# Tuning a minibinder against a terminase

The binder covers a largely hydrophobic surface of its target, a terminase: one face of a helix, together with neighbouring loops and the side of a strand. The binder is a 90-residue helical miniprotein that meets this surface with its third and fourth helices.

Target sequence: MKEDLILSLDPGPEQTGWCEYEPGTHKLQDSGVWANEHAIVKVRVGRFSHLAIEMIASYGMPVGADVFETCLWIGRFIEAAPIKPAVELVFRKDVKMHLCGNTQAKDANIRQAILDQFARTGGGATPQVGTKKQPGPLYGVSTHAWAALGVALTSRAGRAGNKVAA

Starting binder: MSFEELRNKFIEALEEYLNSMDPSDPRYQVLKKLLEKLKATTDEEKIFFFALKVKAFALKYSNSEAGKKLASVIDSFFREKIKLLKKEKK

This is the structural model for those sequences.
Amino acid sequence: MKEDLILSLDPGPEQTGWCEYEPGTHKLQDSGVWANEHAIVKVRVGRFSHLAIEMIASYGMPVGADVFETCLWIGRFIEAAPIKPAVELVFRKDVKMHLCGNTQAKDANIRQAILDQFARTGGGATPQVGTKKQPGPLYGVSTHAWAALGVALTSRAGRAGNKVAA
Amino acid sequence: MSFEELRNKFIEALEEYLNSMDPSDPRYQVLKKLLEKLKATTDEEKIFFFALKVKAFALKYSNSEAGKKLASVIDSFFREKIKLLKKEKK
Repeated sequence: MKEDLILSLDPGPEQTGWCEYEPGTHKLQDSGVWANEHAIVKVRVGRFSHLAIEMIASYGMPVGADVFETCLWIGRFIEAAPIKPAVELVFRKDVKMHLCGNTQAKDANIRQAILDQFARTGGGATPQVGTKKQPGPLYGVSTHAWAALGVALTSRAGRAGNKVAA
Repeated sequence: MSFEELRNKFIEALEEYLNSMDPSDPRYQVLKKLLEKLKATTDEEKIFFFALKVKAFALKYSNSEAGKKLASVIDSFFREKIKLLKKEKK
């Protein structure tokens, strides 16, 4: 059995961005954005050794219904996961700090920090993603799953697998 | 059931779970600190967050009777909040 496959989640109230990342090879295996009712099936039946879920925090900001709905789904994902995989909650502030060194980092900064960690082996303007003719290591990444990949890279399992590059 | 009653039940169930644990368990100190934070706040969002952390750190890996009771109390939190969210959406 291959170890160290991370399923990472960026949950929302209706949909969840997800990523399957293998830290031992530093390879994105698959990614997507699914309705929560479908994402929970991936959590229940998927093959992974680690589940990393982005945790919402208000930090004193107003709490809307969407925040509570997201928390309920996070609880459902935790319950649905098989017993063997380790489960980790990862705060967005920690993703920003780990990837960008700055808790005020924006999505574009996070995307660029992710790109900087991958080989520039593909074609086109963004060689880490590449083109169909000359794909990079992140070829096919869903535009809505970058946050989930950030969660995977920031998780304890992601950090452990990437310590040579640090 | 009121939020304060649910919070008190969560505190009691977490205390029972901690009392059933071996203090040398690496998770014991983490859960004890969560209990302290839970007692120190009435912020509903923080309390849901603490419930999710307890699920992730302890209950997923436990088959104890105290763990099952704590899981049931946490489920009550989520069920009551789901009811409120569905009512607010109508």

All structures and changes in binding here come from a computational model, and none is measured. Each variant is built from and compared with the parent, the best design so far. Changes always refer to binder residues.

## 1. I82H

What does I82H do in the fourth helix?

Prediction: Affinity is lower, and the parent stays. Binder Ile82 packs against Leu72 on the target helix. The histidine variant has no reliable binding pose, so its contacts are unknown, but a polar ring is probably a poorer partner for leucine than a branched hydrocarbon.

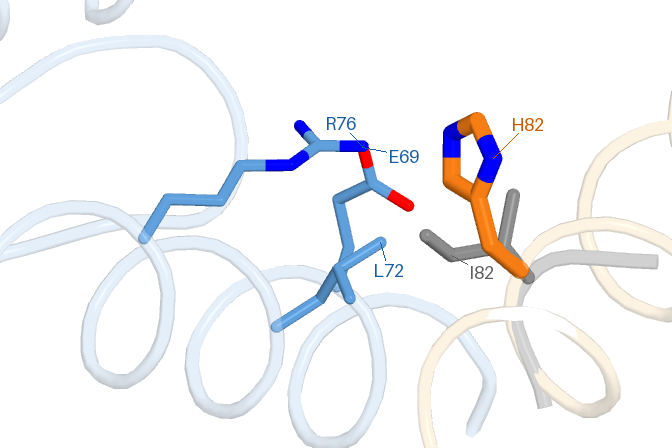
I82H near target Glu69, Leu72 and Arg76, with the old side chain gray, the new one orange and the target's residues blue. Each close-up shows one of several predicted models, with close polar atoms joined by dashes; the description keeps to bonds found in a majority of the models.

## 2. F78Q

How does the binder respond to F78Q?

Prediction: The change lowers affinity and is dropped. Binder Phe78, one turn before Ile82, only grazes target Cys71, Leu72 and Gly75. The variant cannot be placed with confidence. Even a lightly touching ring may shield this nonpolar patch or support the binder's own helices in a way glutamine cannot.

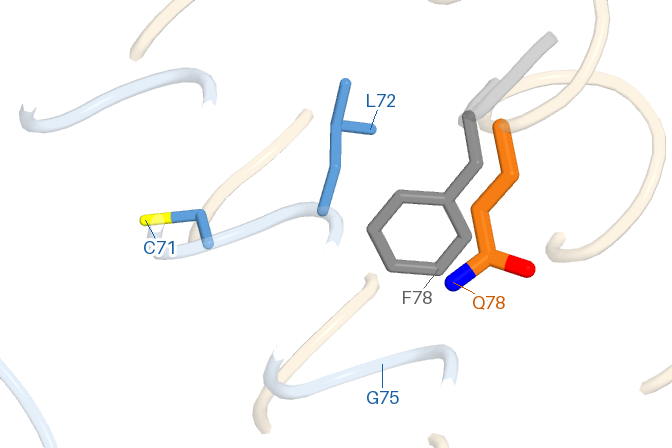
F78Q beside target Cys71, Leu72 and Gly75.

## 3. K60Q

What follows from K60Q in the third helix?

Prediction: Affinity is about the same, and the parent is retained. Binder Lys60 hydrogen-bonds to the backbone of target Ala81 and Pro82 and lies against Ile83 and Val87. Glutamine can also donate hydrogen bonds, which might explain the tolerance, although the variant's pose is too uncertain to tell.

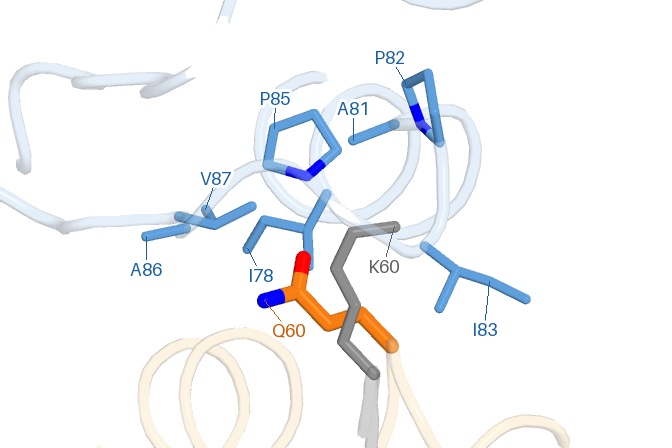
K60Q with nearby target residues, including Ala81, Pro82, Ile83 and Val87.

## 4. F78P

What is the effect of F78P?

Prediction: The variant has lower affinity and is set aside. The ring that brushes target Cys71, Leu72 and Gly75 is gone, and no dependable pose emerges. As with glutamine, losing that ring may be the cost. Proline also lacks the backbone NH that a helix needs, so it could distort the fourth helix.

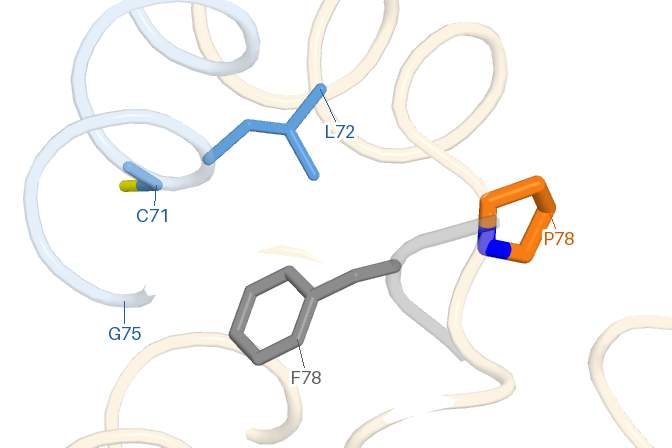
F78P laid onto the parent's pose, near target Cys71, Leu72 and Gly75.

## 5. K89N

How does K89N, near the C-terminus, compare?

Prediction: Affinity is essentially unchanged, so the parent stands. Binder Lys89 has no persistent contact with the target. The variant's placement is uncertain, but there seems to be little here for asparagine to disturb.

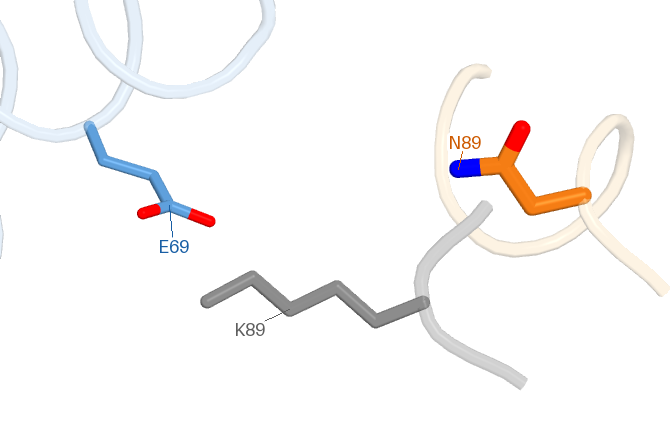
K89N laid onto the parent's pose, with target Glu69.

## 6. F49I/K55L

What happens with F49I/K55L, both in the third helix?

Prediction: Together they give lower affinity, and the pair is discarded. Binder Phe49 rests on target Met55 and Phe91. Binder Lys55 packs against target Ile78 and Glu79 and forms a salt bridge with the latter. Leucine cannot make that bridge, which is one plausible cost. With simultaneous changes and no trustworthy pose, however, neither can be singled out.

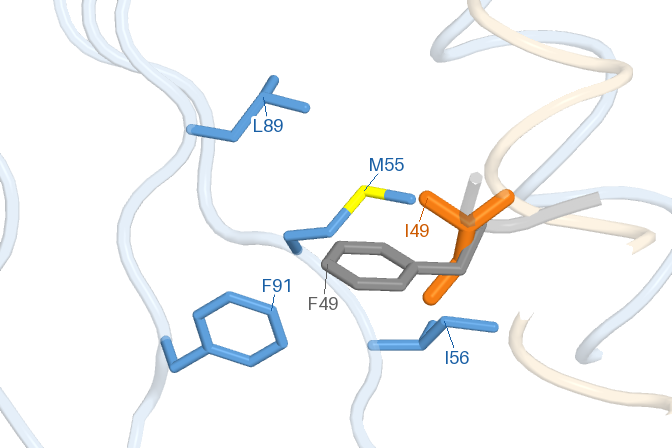
The F49I change near target Met55, Ile56, Leu89 and Phe91.

## 7. I82Q

What does I82Q do?

Prediction: Lower affinity results, leaving the parent in place. Glutamine replaces the isoleucine that touches target Leu72, and the variant's contacts cannot be assigned. It is more flexible than histidine but also polar, suggesting that this leucine prefers a nonpolar neighbour.

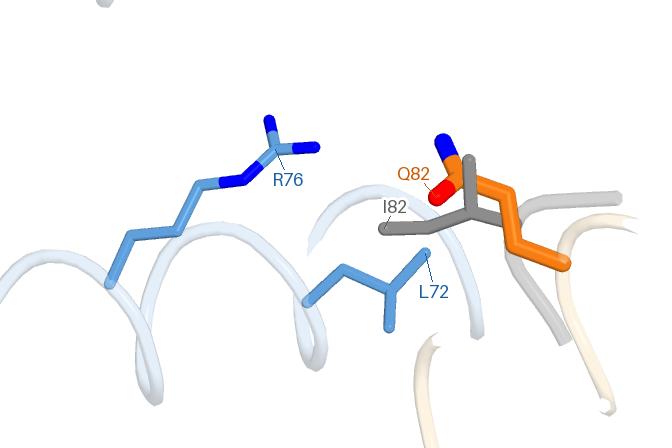
I82Q laid onto the parent's pose, near target Leu72 and Arg76.

## 8. I82Y

How does I82Y fare?

Prediction: Affinity is lower, and the change is not kept. The parent's isoleucine contact with target Leu72 gives way to an unresolved pose. Tyrosine offers plenty of nonpolar surface, but it is large, flat and tipped with a hydroxyl. Taken with histidine and glutamine, this suggests that the position favors a compact aliphatic side chain.

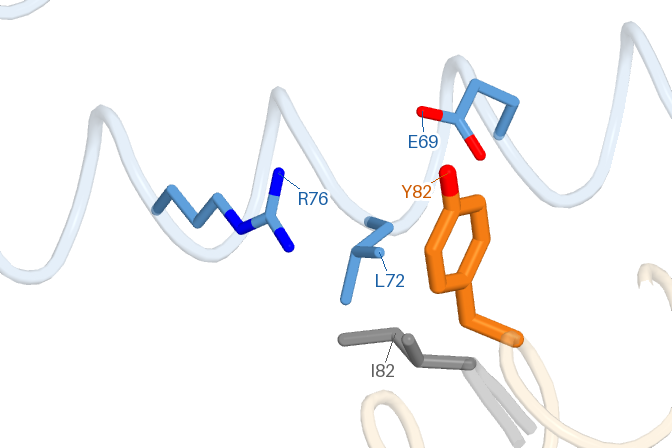
I82Y beside target Glu69, Leu72 and Arg76.

## 9. K89D

What comes of the charge reversal K89D?

Prediction: Affinity holds about level, and the parent remains. Neither lysine nor aspartate at this position touches the target consistently. Elsewhere, binder Arg79 approaches the similarly charged target Arg76, and binder Lys55 stops packing against target Glu79, with no clear net effect. Position 89 appears to lie outside the working interface.

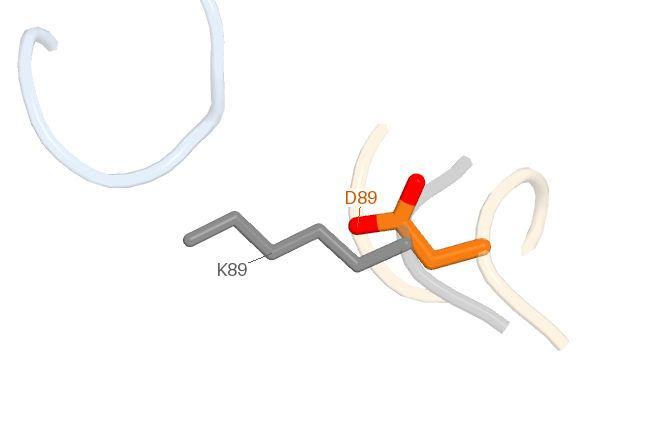
K89D with the parent laid onto the new pose and no target residue close enough to draw.

## 10. Y61Q/L85M

What is the result of Y61Q/L85M?

Prediction: There is no appreciable change in affinity, and the pair is not adopted. Binder Tyr61 skims target Ile83, Pro85 and Ala86, while binder Leu85 packs against target Ala65 and Phe68. Trimming a marginal contact and exchanging similar hydrophobic residues could both be mild. The pose is uncertain, though, and opposing effects could also cancel.

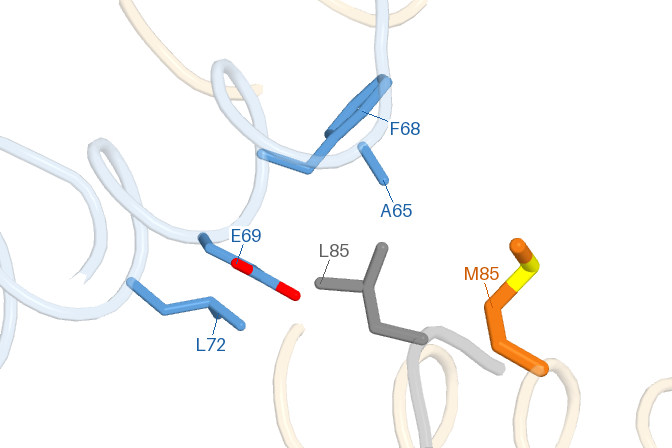
The L85M change laid onto the parent's pose, near target Ala65, Phe68, Glu69 and Leu72.

## 11. F49I/L85Y

What happens with F49I/L85Y?

Prediction: Affinity is higher, and this variant becomes the parent. Binder Ile49 keeps phenylalanine's contacts with target Met55 and Phe91. At binder position 85, leucine touches target Ala65 and Phe68, whereas tyrosine lies against Gly64 and Ala65, at the start of the target helix. Such small residues leave room for a flat ring to approach the backbone. Binder Arg79 also moves near target Arg76, a like-charge pairing unlikely to help.

Neither change is tested alone, so the gain belongs to the pair. F49I is evidently tolerable in this setting, which hints that K55L may be the liability in variant 6.

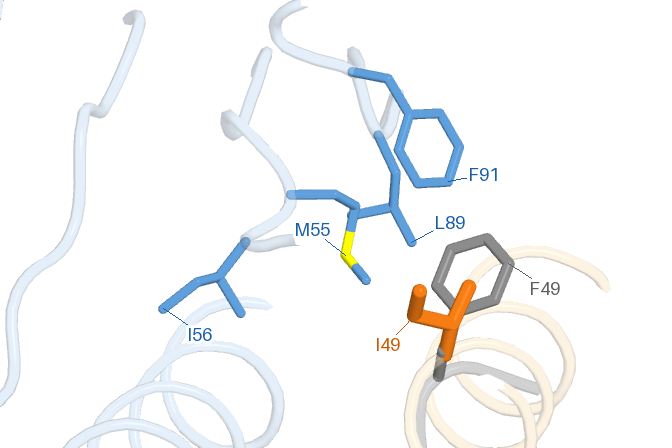
The F49I change among target Met55, Ile56, Leu89 and Phe91.

## 12. F78Q/K81R

How does the new parent respond to F78Q/K81R?

Prediction: Affinity is far lower, and both changes are dropped. In this parent, binder Phe78 packs against target Cys71 and Leu72, and binder Lys81 lies along target Phe68. The variant has no convincing pose. F78Q alone lowers predicted affinity in variant 2, so it probably contributes here, while arginine's share is unknown.

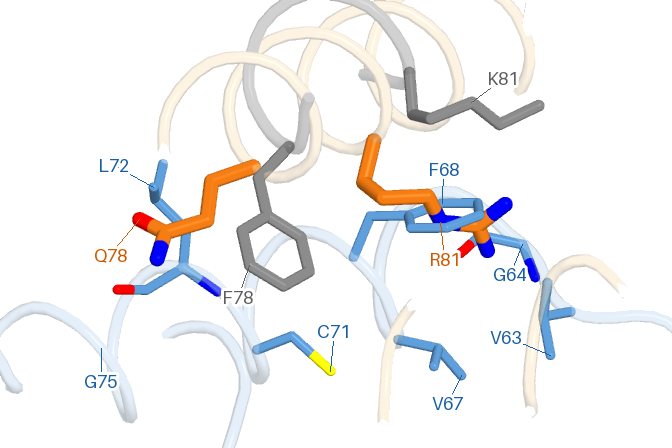
F78Q/K81R laid onto the parent's pose, with target residues including Phe68, Cys71 and Leu72.

## 13. L52F/F78L

What does the exchange L52F/F78L do?

Prediction: The pair gives much lower affinity, and the parent stays. Binder Leu52 nestles against target Met55, Cys71 and Ile74, and binder Phe78 reaches Cys71 from the adjacent helix. The variant cannot be positioned reliably. Since amino acid composition is preserved, shape is the likely issue: a ring at 52 may crowd the site, leucine at 78 may leave a gap, or both.

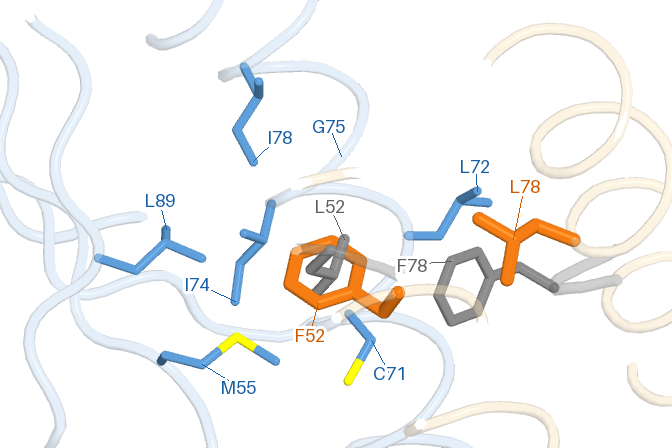
L52F/F78L with target residues including Met55, Cys71, Leu72 and Ile74.

## 14. L59V

What follows from L59V in the third helix?

Prediction: Affinity is far higher, and L59V is carried forward. Binder Leu59 has no lasting target contact, but the shorter valine packs against target Glu79. Contacts also appear farther away: binder Phe48 meets target Ile56, binder Phe78 meets target Phe68, and binder Tyr85 meets target Val63. Valine's own contact hardly explains so large a gain. Removing bulk may let both helices settle more closely onto the target.

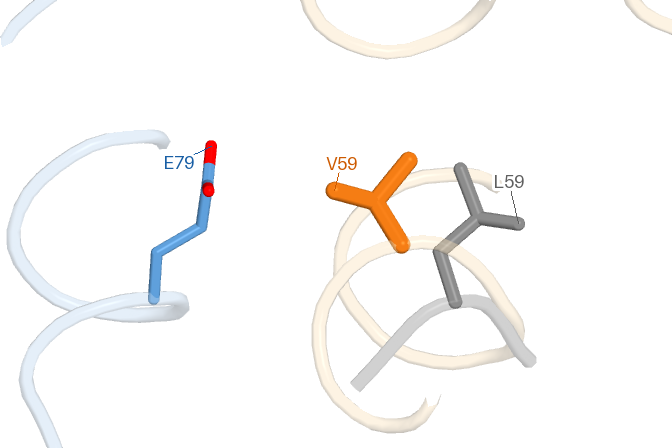
L59V beside target Glu79.

## 15. A56V

What is the effect of A56V?

Prediction: The change brings much higher affinity and is kept. Binder Ala56 touches target Ile78. Valine retains that contact and also reaches Leu89 on the target strand, probably filling a hydrophobic space that alanine leaves open.

Other contacts shift too. Binder Phe48 now packs against target Met55. Binder Lys60 gives up its packing on target Ile78 and its hydrogen bonds to the backbone of Ile78 and Ala81, and gains one to the backbone of Ile83.

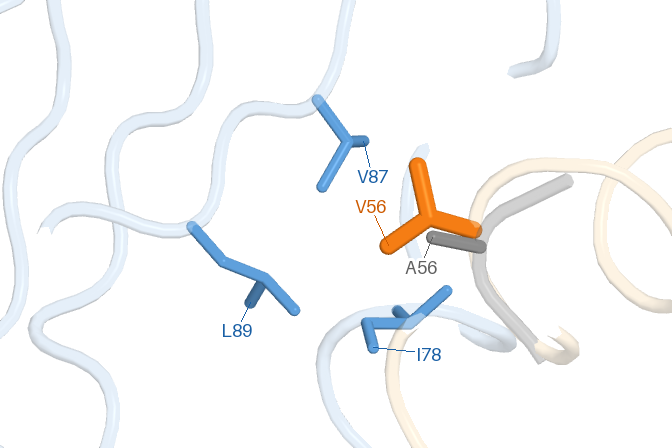
A56V near target Ile78, Val87 and Leu89.

## The resulting design

The best design is variant 15, carrying F49I/A56V/L59V/L85Y. Its predicted affinity is far higher than the starting binder's, and its interface is modelled with confidence.

Final binder: MSFEELRNKFIEALEEYLNSMDPSDPRYQVLKKLLEKLKATTDEEKIFIFALKVKVFAVKYSNSEAGKKLASVIDSFFREKIKLYKKEKK

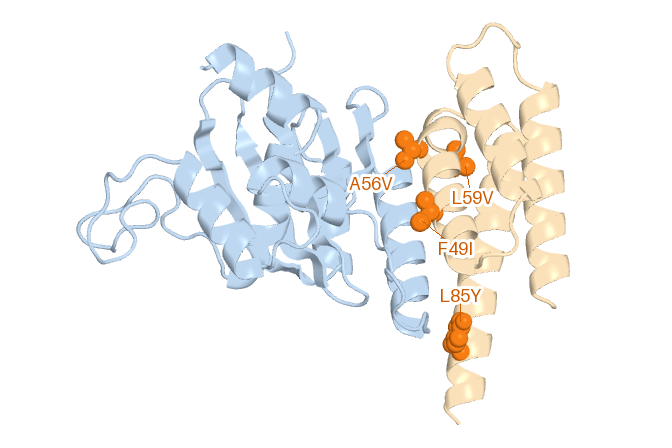
The final complex, with the target pale blue, the binder pale orange and the side chains that differ from the start as orange spheres.

## What this target wants

The predictions favor closely fitted hydrophobic side chains. On the binder's third helix, Phe48, Ile49, Leu52 and Val56 cover target Met55, Phe68, Cys71, Ile74, Ile78, Leu89 and Phe91. Valine beats alanine at 56 and leucine at 59, so the preferred size depends on the position.

On the fourth helix, they favor an aromatic Phe78 against target Phe68, Cys71 and Leu72, and an aliphatic Ile82, which ends up against target Phe68 and Glu69. Binder Tyr85 covers target Val63 to Ala65 and Phe68, though its benefit is seen only together with Ile49.

Polar contacts line the edges. Binder Glu45 hydrogen-bonds to target Ser58, and binder Lys55 and Lys86 form salt bridges with target Glu79 and Glu69, respectively, although none is tested alone. Binder Lys60 bonds to a target loop's backbone but tolerates glutamine in the starting design, and position 89 accepts asparagine or aspartate.

The predictions argue against glutamine or proline at 78, against histidine, glutamine or tyrosine at 82, and against swapping Leu52 and Phe78. They also suggest caution in removing the charge at 55.